The target is O-acetyl-ADP-ribose deacetylase from Schleiferilactobacillus, or possibly one domain of it.

Target sequence: MNYHEEVQDLFDAPAAYVLAHCIAADVGMGAGIALTFRRKYPEMPGAVLDAEPAIGDAVRYTAPDGRVIYNLITKGSSYQKPLRSDFEASLRTLKKEMLAQHETHLAIPLIGAGLDRLDWRESAPFIQELFADTDVDIMVCRLK

The site has a helical side, carrying Arg38, Arg39, Glu43, Pro45, Gly46, Leu49 and Asp50, bordered by loops that include Ala25 to Gly28, Gly30, Pro42 and Ser77 to Tyr79. A 77-residue minibinder meets it with its first two helices, and every substitution below is in that binder.

Starting design: SIERAAEKVAERLRKYAKEGKDEDYKETYKNLADILYDLYKKGDPESKEKIRNIIKQLAESDNKYLREAAKERLKKL

Co-folded model of the target and the binder:
Amino acid sequence: MNYHEEVQDLFDAPAAYVLAHCIAADVGMGAGIALTFRRKYPEMPGAVLDAEPAIGDAVRYTAPDGRVIYNLITKGSSYQKPLRSDFEASLRTLKKEMLAQHETHLAIPLIGAGLDRLDWRESAPFIQELFADTDVDIMVCRLK
Amino acid sequence: SIERAAEKVAERLRKYAKEGKDEDYKETYKNLADILYDLYKKGDPESKEKIRNIIKQLAESDNKYLREAAKERLKKL
Repeated sequence: MNYHEEVQDLFDAPAAYVLAHCIAADVGMGAGIALTFRRKYPEMPGAVLDAEPAIGDAVRYTAPDGRVIYNLITKGSSYQKPLRSDFEASLRTLKKEMLAQHETHLAIPLIGAGLDRLDWRESAPFIQELFADTDVDIMVCRLK
Repeated sequence: SIERAAEKVAERLRKYAKEGKDEDYKETYKNLADILYDLYKKGDPESKEKIRNIIKQLAESDNKYLREAAKERLKKL
């Protein structure tokens, strides 16, 4: 496993990278980076709804341009905050699905931080330990 | 497809309205209605017509939050 943080626009990540972000099961995607995902991939919310998302899921979407995006379902509705245990469950599902799909490159924002108020100082070590037994390259994309 | 995505979003909006989701879901209704508008903008003429009709039907909802969210987006079509 390789882990590195970059000043990088997430959506400009090299083609080998699958992307992931956190959303609610109501799939509103109304703020933060989820809104950017909604604007760039307007068919994705409907596709996620079609999968009947539940807390703890990692719902995989392949965009028309070939980009793979995982929607981590960390809370029931947009007005709620996620529980850390639900955030961690969705990440375990992400790992499982990535391995099943033979995906070796993951690009993420500071997932769960900011609006969701999960402490990145706890989340970063968890992610690193979760993927430690894999060959996955993890790039954390920050704007500054 | 754009049409299938729009149908799934509409189905979820109707489900929430039928369940009586109210003030706590005000932003959810707005966000899902915005997704219909985003799909409208991307769709071909046939898809645009279908999505316009979906939004018109939602604008007649008995749920005031869904109704208002749909009416706001209908003005932009």

All the structures and binding effects here are computed predictions, not laboratory measurements.

We begin with Arg4 to Glu, Tyr25 to Phe and Leu32 to Phe. Arg4 forms a salt bridge with the target's Asp50, Tyr25 rests against its Ser77, and Leu32 grazes its Asp26 to Gly28 loop. As modelled, this variant is presumably far inferior to the running best, still the starting design. Glu4 loses the bridge, Phe25 moves to the target's Leu49, and Phe32 meets its Val27, Pro45, Gly46 and Leu49. The binder shifts, losing contacts with the target's Asp26 and Tyr79 and bringing its own Lys41 near the target's like-charged Arg39. The new packing seems to cost the original fit.

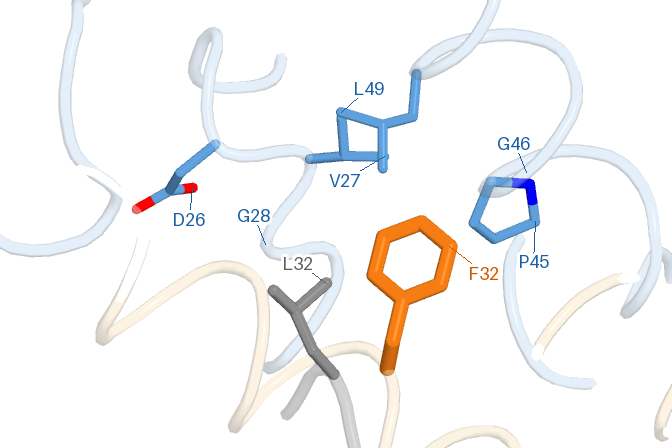
Leu32 to Phe near the target's Asp26 to Gly28, Pro45, Gly46 and Leu49, with the old side chain gray, the new orange and target residues blue. Throughout, dashed lines are the polar contacts of just the one model drawn; the discussion ignores those that don't recur across predictions.

Next, Leu32 to Phe comes with Ile35 to Arg, where the isoleucine lies against the target's Arg38 and Pro45. My guess from the prediction is that the pair greatly weakens binding. No reliable placement emerges. Putting a positive charge beside the target's Arg38 is a plausible problem, though Phe32 may contribute.

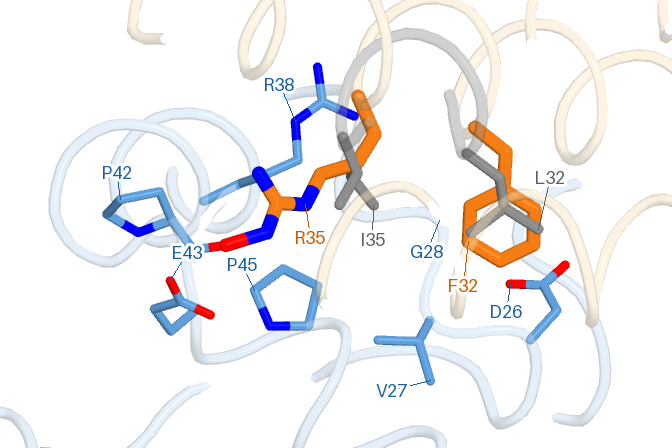
Ile35 to Arg and Leu32 to Phe, with the target's Asp26 to Gly28, Arg38 and Pro45.

Ser1 to Tyr and Leu32 to Thr replace residues that only brush the target, at its Glu43 and its Asp26 loop respectively. This variant may well bind much less tightly than the running best, by the prediction. Its position is uncertain. Leu32 might support the binder's own fold, which would explain why larger and smaller replacements both accompany losses.

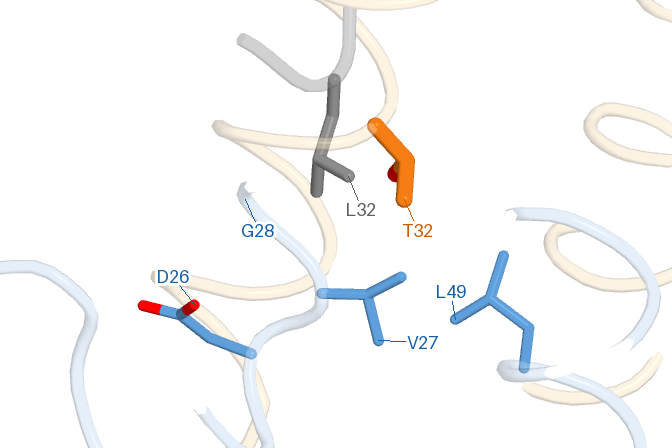
Leu32 to Thr, with the target's Asp26, Val27, Gly28 and Leu49.

Ile2 to Glu and Asn31 to Gly alter residues resting on the target's Glu43 and Gly28, respectively. Assuming the binder acquires both, the complex is expected to be much less stable. The model cannot settle on an arrangement. I suspect repulsion from the target's Glu43, a helix loosened by glycine, or both.

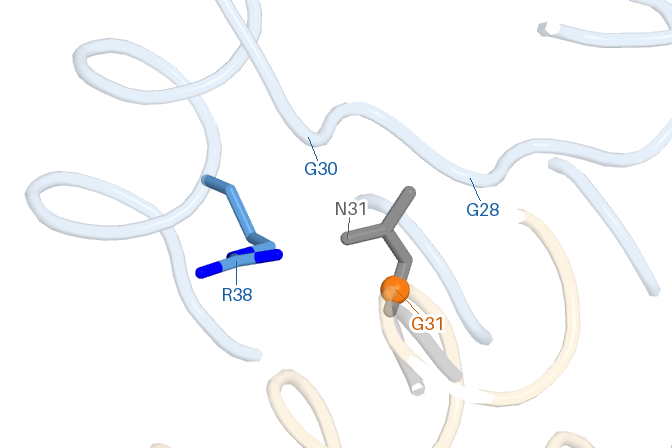
Asn31 to Gly, with the target's Gly28, Gly30 and Arg38.

Ser1 to Lys is paired with Asp34 to Ile; the old residues skim the target's Glu43 and Arg38, respectively. In predicted binding, the pair presumably leaves the binder far inferior to the running best. There is no dependable complex to inspect, but losing a negative charge near the target's arginine could matter.

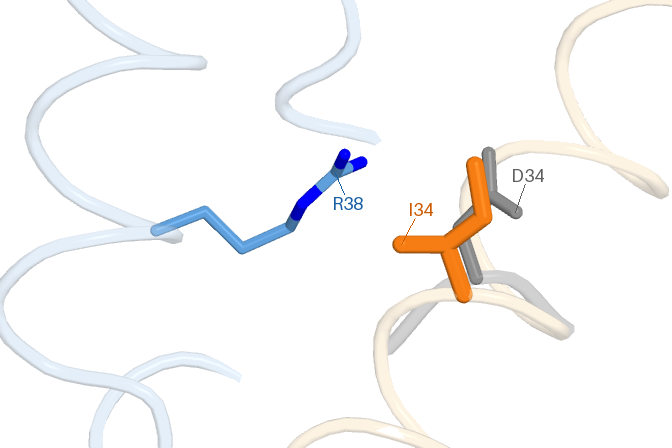
Asp34 to Ile beside the target's Arg38.

Arg4 to Glu, Leu32 to Pro and Ile35 to Met change the residues facing the target's Asp50, its Asp26 loop, and its Arg38 and Pro45. My guess from the model is that they weaken binding severely. The docking is unresolved. Proline within the second helix probably disrupts its backbone, and the salt bridge is forfeited too, so methionine cannot be judged separately.

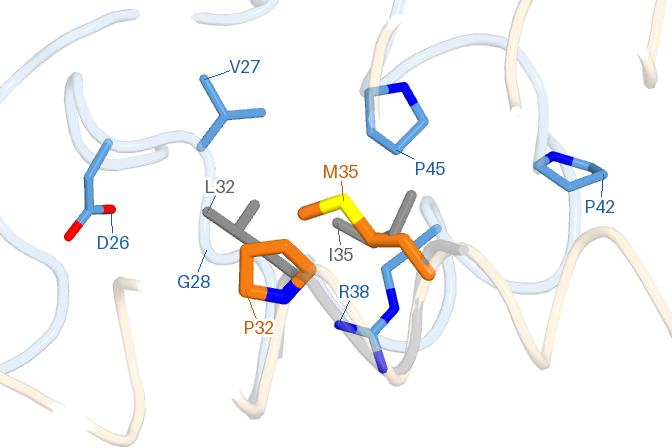
Ile35 to Met and Leu32 to Pro, with the target's Asp26 to Gly28, Arg38 and Pro45.

Arg4 to Glu now accompanies Asn31 to Tyr, at the contacts with the target's Asp50 and Gly28. The prediction is that this variant may well bind less tightly than the running best. Tyr31 keeps the target's Gly28 and reaches its Gly30 and Ser78, while Glu4 finds no lasting partner. The broader contact apparently fails to offset an acid facing an acid.

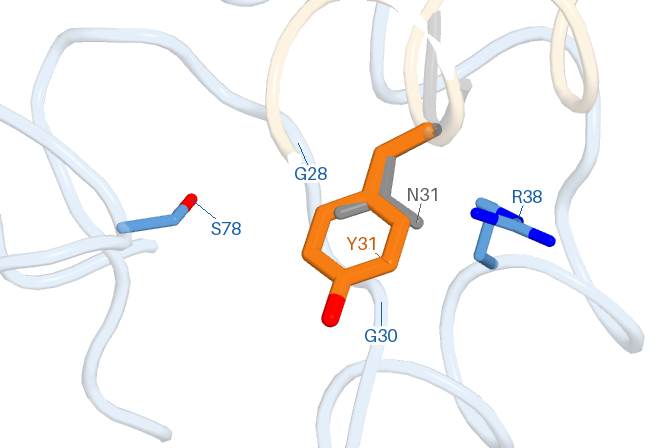
Asn31 to Tyr, with the target's Gly28, Gly30, Arg38 and Ser78.

Tyr25 to Met and Asp38 to Ser replace the ring against the target's Ser77 and the acid bridging its Arg38. With both, the complex is predicted to be much less stable. Met25 hardly reaches that serine, and the binder's Ser38 makes no persistent contact. Either loss could be responsible.

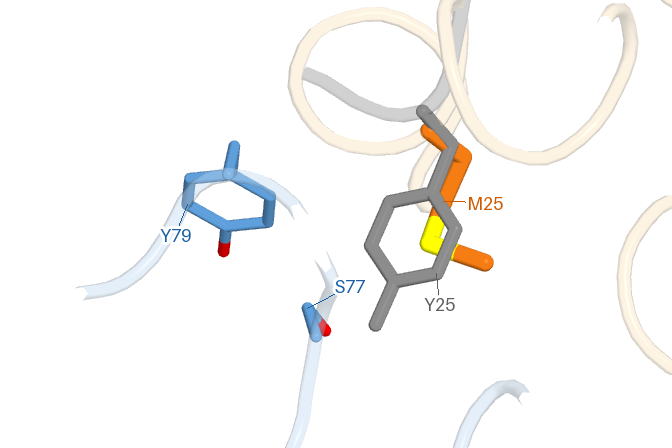
Tyr25 to Met, with the target's Ser77 and Tyr79.

Tyr25 to Trp and Asn31 to Gln enlarge the residues on the target's Ser77 and Gly28. In modelled binding, they presumably make the binder inferior to the running best. Gln31 extends to the target's Gly30, but Trp25 only grazes its Asp26 and Ser77. Tyrosine may simply fit this edge better than the alternatives.

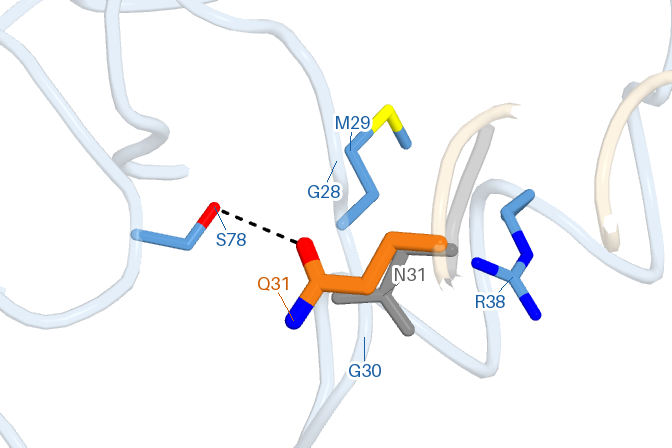
Asn31 to Gln, with the target's Gly28, Met29, Gly30, Arg38 and Ser78.

Ser1 to Gly is combined with Lys8 to Arg. The serine brushes the target's Glu43, while the lysine lies over its Gly46 and bridges its Asp50. My reading of the prediction is that binding weakens. Gly1 and Arg8 keep those contacts, but the binder's Arg4 loses its bridge, perhaps because the arginines compete for the same carboxylate.

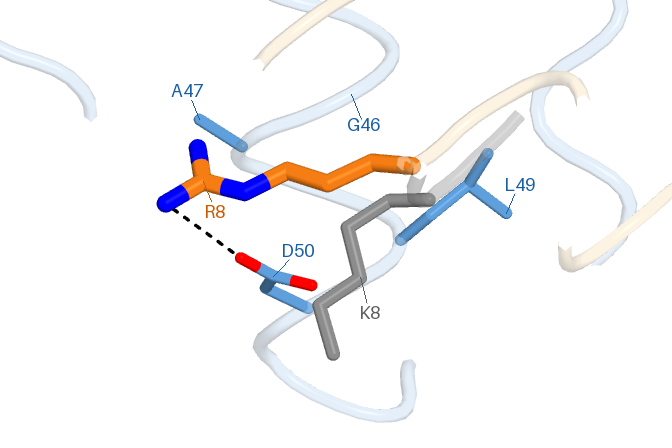
Lys8 to Arg, with the target's Gly46, Ala47, Leu49 and Asp50.

Ile2 to Asn and Arg12 to Met change residues lying against the target's Glu43 and Leu49, respectively. This variant may well bind far less tightly than the running best, as computed. No trustworthy placement results, so contacts offer no explanation, although both substitutions alter the face that the first helix presents.

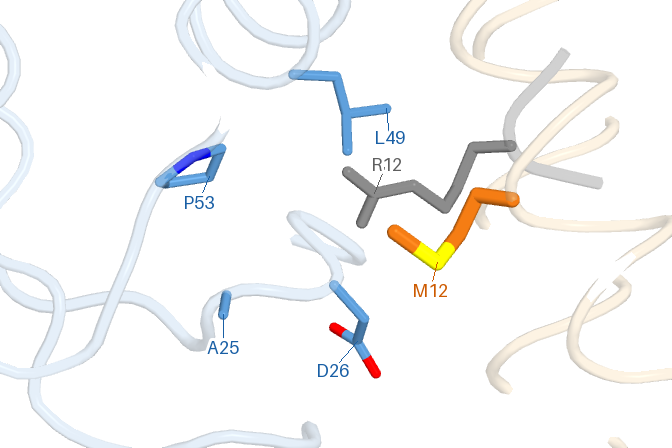
Arg12 to Met, with the target's Ala25, Asp26, Leu49 and Pro53.

Asp24 to Pro comes with Thr28 to Val. The aspartate sits against the target's Tyr79, and the threonine hydrogen-bonds to its Asp26. Assuming both are made, the complex is expected to be more stable, and this becomes the running best. Pro24 and Val28 keep the same neighbours, without that hydrogen bond. The binder's Tyr25 now hydrogen-bonds to the target's Ser77, and its Ile35 reaches the target's Gly28. Proline suits both an aromatic neighbour and the start of a helix, so the pair may seat the second helix better.

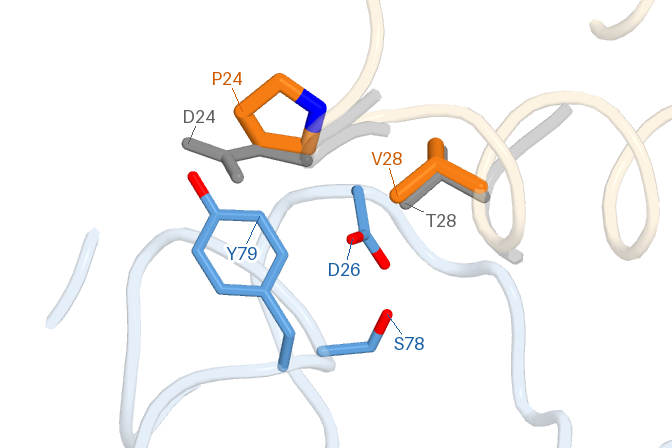
Thr28 to Val and Asp24 to Pro, with the target's Asp26, Ser78 and Tyr79.

On that background, Ser1 to Glu and Pro24 to Gln alter the light touch on the target's Glu43 and the contact with its Tyr79. For predicted binding, this presumably makes the binder far inferior to the running best. Both contacts persist, but the binder's Tyr25 loses its hydrogen bond. That fits a role for proline in positioning its neighbour, though Glu1 may also hurt.

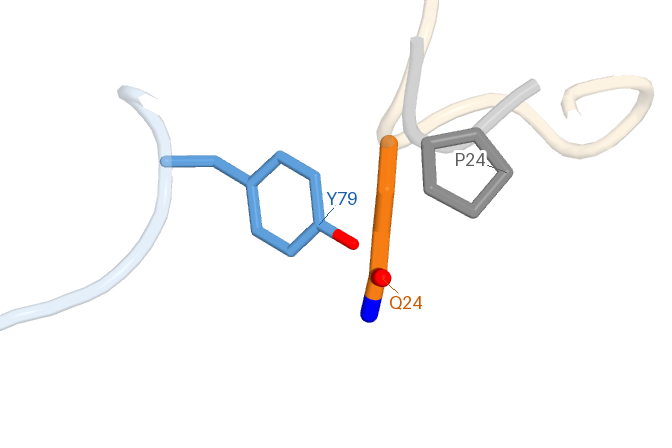
Pro24 to Gln beside the target's Tyr79.

Arg12 to Ile is paired with Tyr16 to Arg. Here Arg12 covers the target's Leu49 and hydrogen-bonds to its Ala25 backbone, while Tyr16 rests on its Asp26. My guess from the model is that binding weakens greatly. The binder slides, leaving Ile12 on the target's Gly46 and Arg16 just brushing its Leu49. The binder's Lys15 gains a bridge to the target's Asp50, but its Ile2 and Lys8 lose their packing. The original pair probably holds the first helix in register.

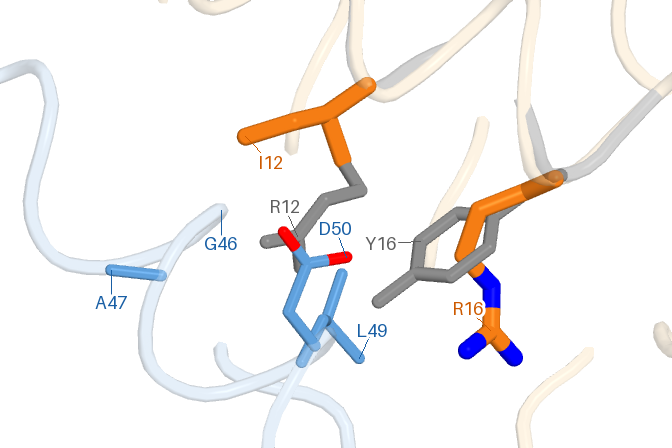
Arg12 to Ile and Tyr16 to Arg, with the old binder overlaid on the new pose, beside the target's Gly46, Ala47, Leu49 and Asp50.

Asp38 to Glu lengthens the acid bridging the target's Arg38, and Arg73 to Gln changes a fourth-helix residue with no regular target contact. This variant may well bind more tightly, by the prediction, and takes over as the running best. Glu38 keeps the bridge and Gln73 stays clear of the target. The contacts do not explain the gain, though the longer acid may reach more comfortably.

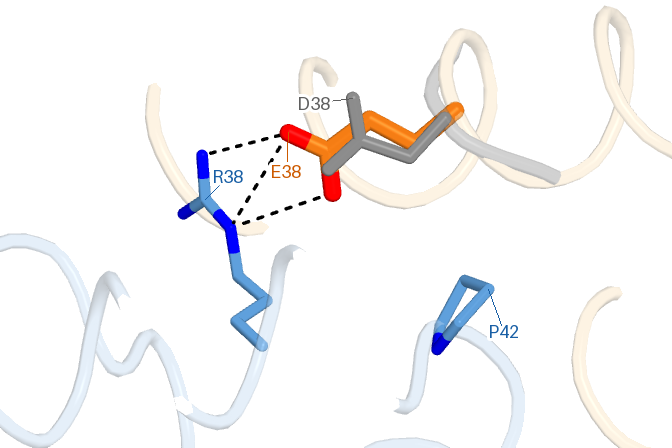
Asp38 to Glu, with the target's Arg38 and Pro42.

Arg4 to Tyr, Asp34 to Glu and Lys42 to Val replace residues that respectively bridge the target's Asp50, skim its Arg38 and lie against its Pro42. With these, the complex is predicted to be more stable, and they are carried forward. Tyr4 rests against the target's Asp50 and hydrogen-bonds to it, Glu34 gains a bridge to its Arg38, and Val42 offers its Pro42 a compact nonpolar partner. Each looks sensible, but none can be credited individually.

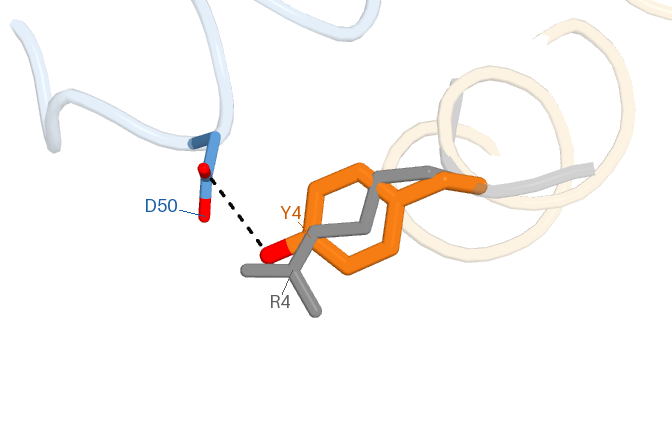
Arg4 to Tyr beside the target's Asp50.

That variant is the overall best, with a confidently modelled interface and predicted binding far better than the start's. It carries Tyr4, Pro24, Val28, Glu34, Glu38, Val42 and Gln73.

Final design: SIEYAAEKVAERLRKYAKEGKDEPYKEVYKNLAEILYELYKVGDPESKEKIRNIIKQLAESDNKYLREAAKEQLKKL

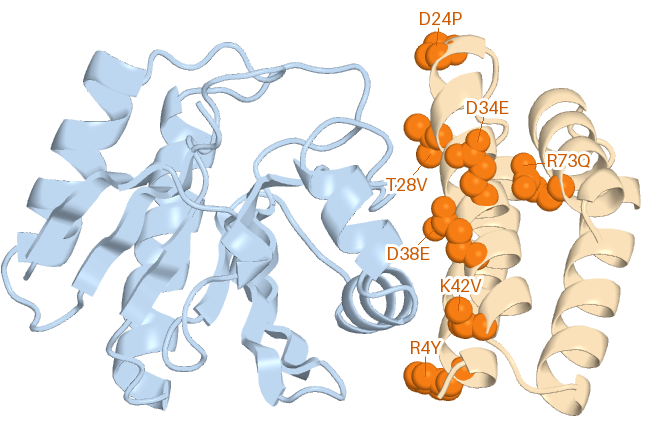
The whole final complex, with the target pale blue, the binder pale orange and the side chains that differ from the start as orange spheres.

The predictions favor a first helix that meets the target's Asp50 with Lys8 and a hydrogen-bond donor such as Tyr4. Arg12 reaches across the target's Leu49 to its Ala25 backbone, Tyr16 covers its Asp26, and Ile2, Ala5 and Val9 supply nonpolar packing.

On the second helix, they favor Pro24 and Tyr25 at the target's Ser77 to Tyr79 loop, and Val28 and Asn31 along its Asp26 to Gly28 loop. Glutamates at binder positions 34 and 38 engage the target's Arg38, while hydrophobic Ile35, Leu39 and Val42 cover the surface around its Pro42 and Pro45.

They disfavor acids facing the target's Asp50 or Glu43, lost acids or added positive charge near its Arg38, glycine or proline in the middle of the second helix, and replacement of the binder's Arg12, Tyr25 or Leu32. Since substitutions always came in combination, these preferences are inferences, but additional contact seems to pay only when the existing fit survives.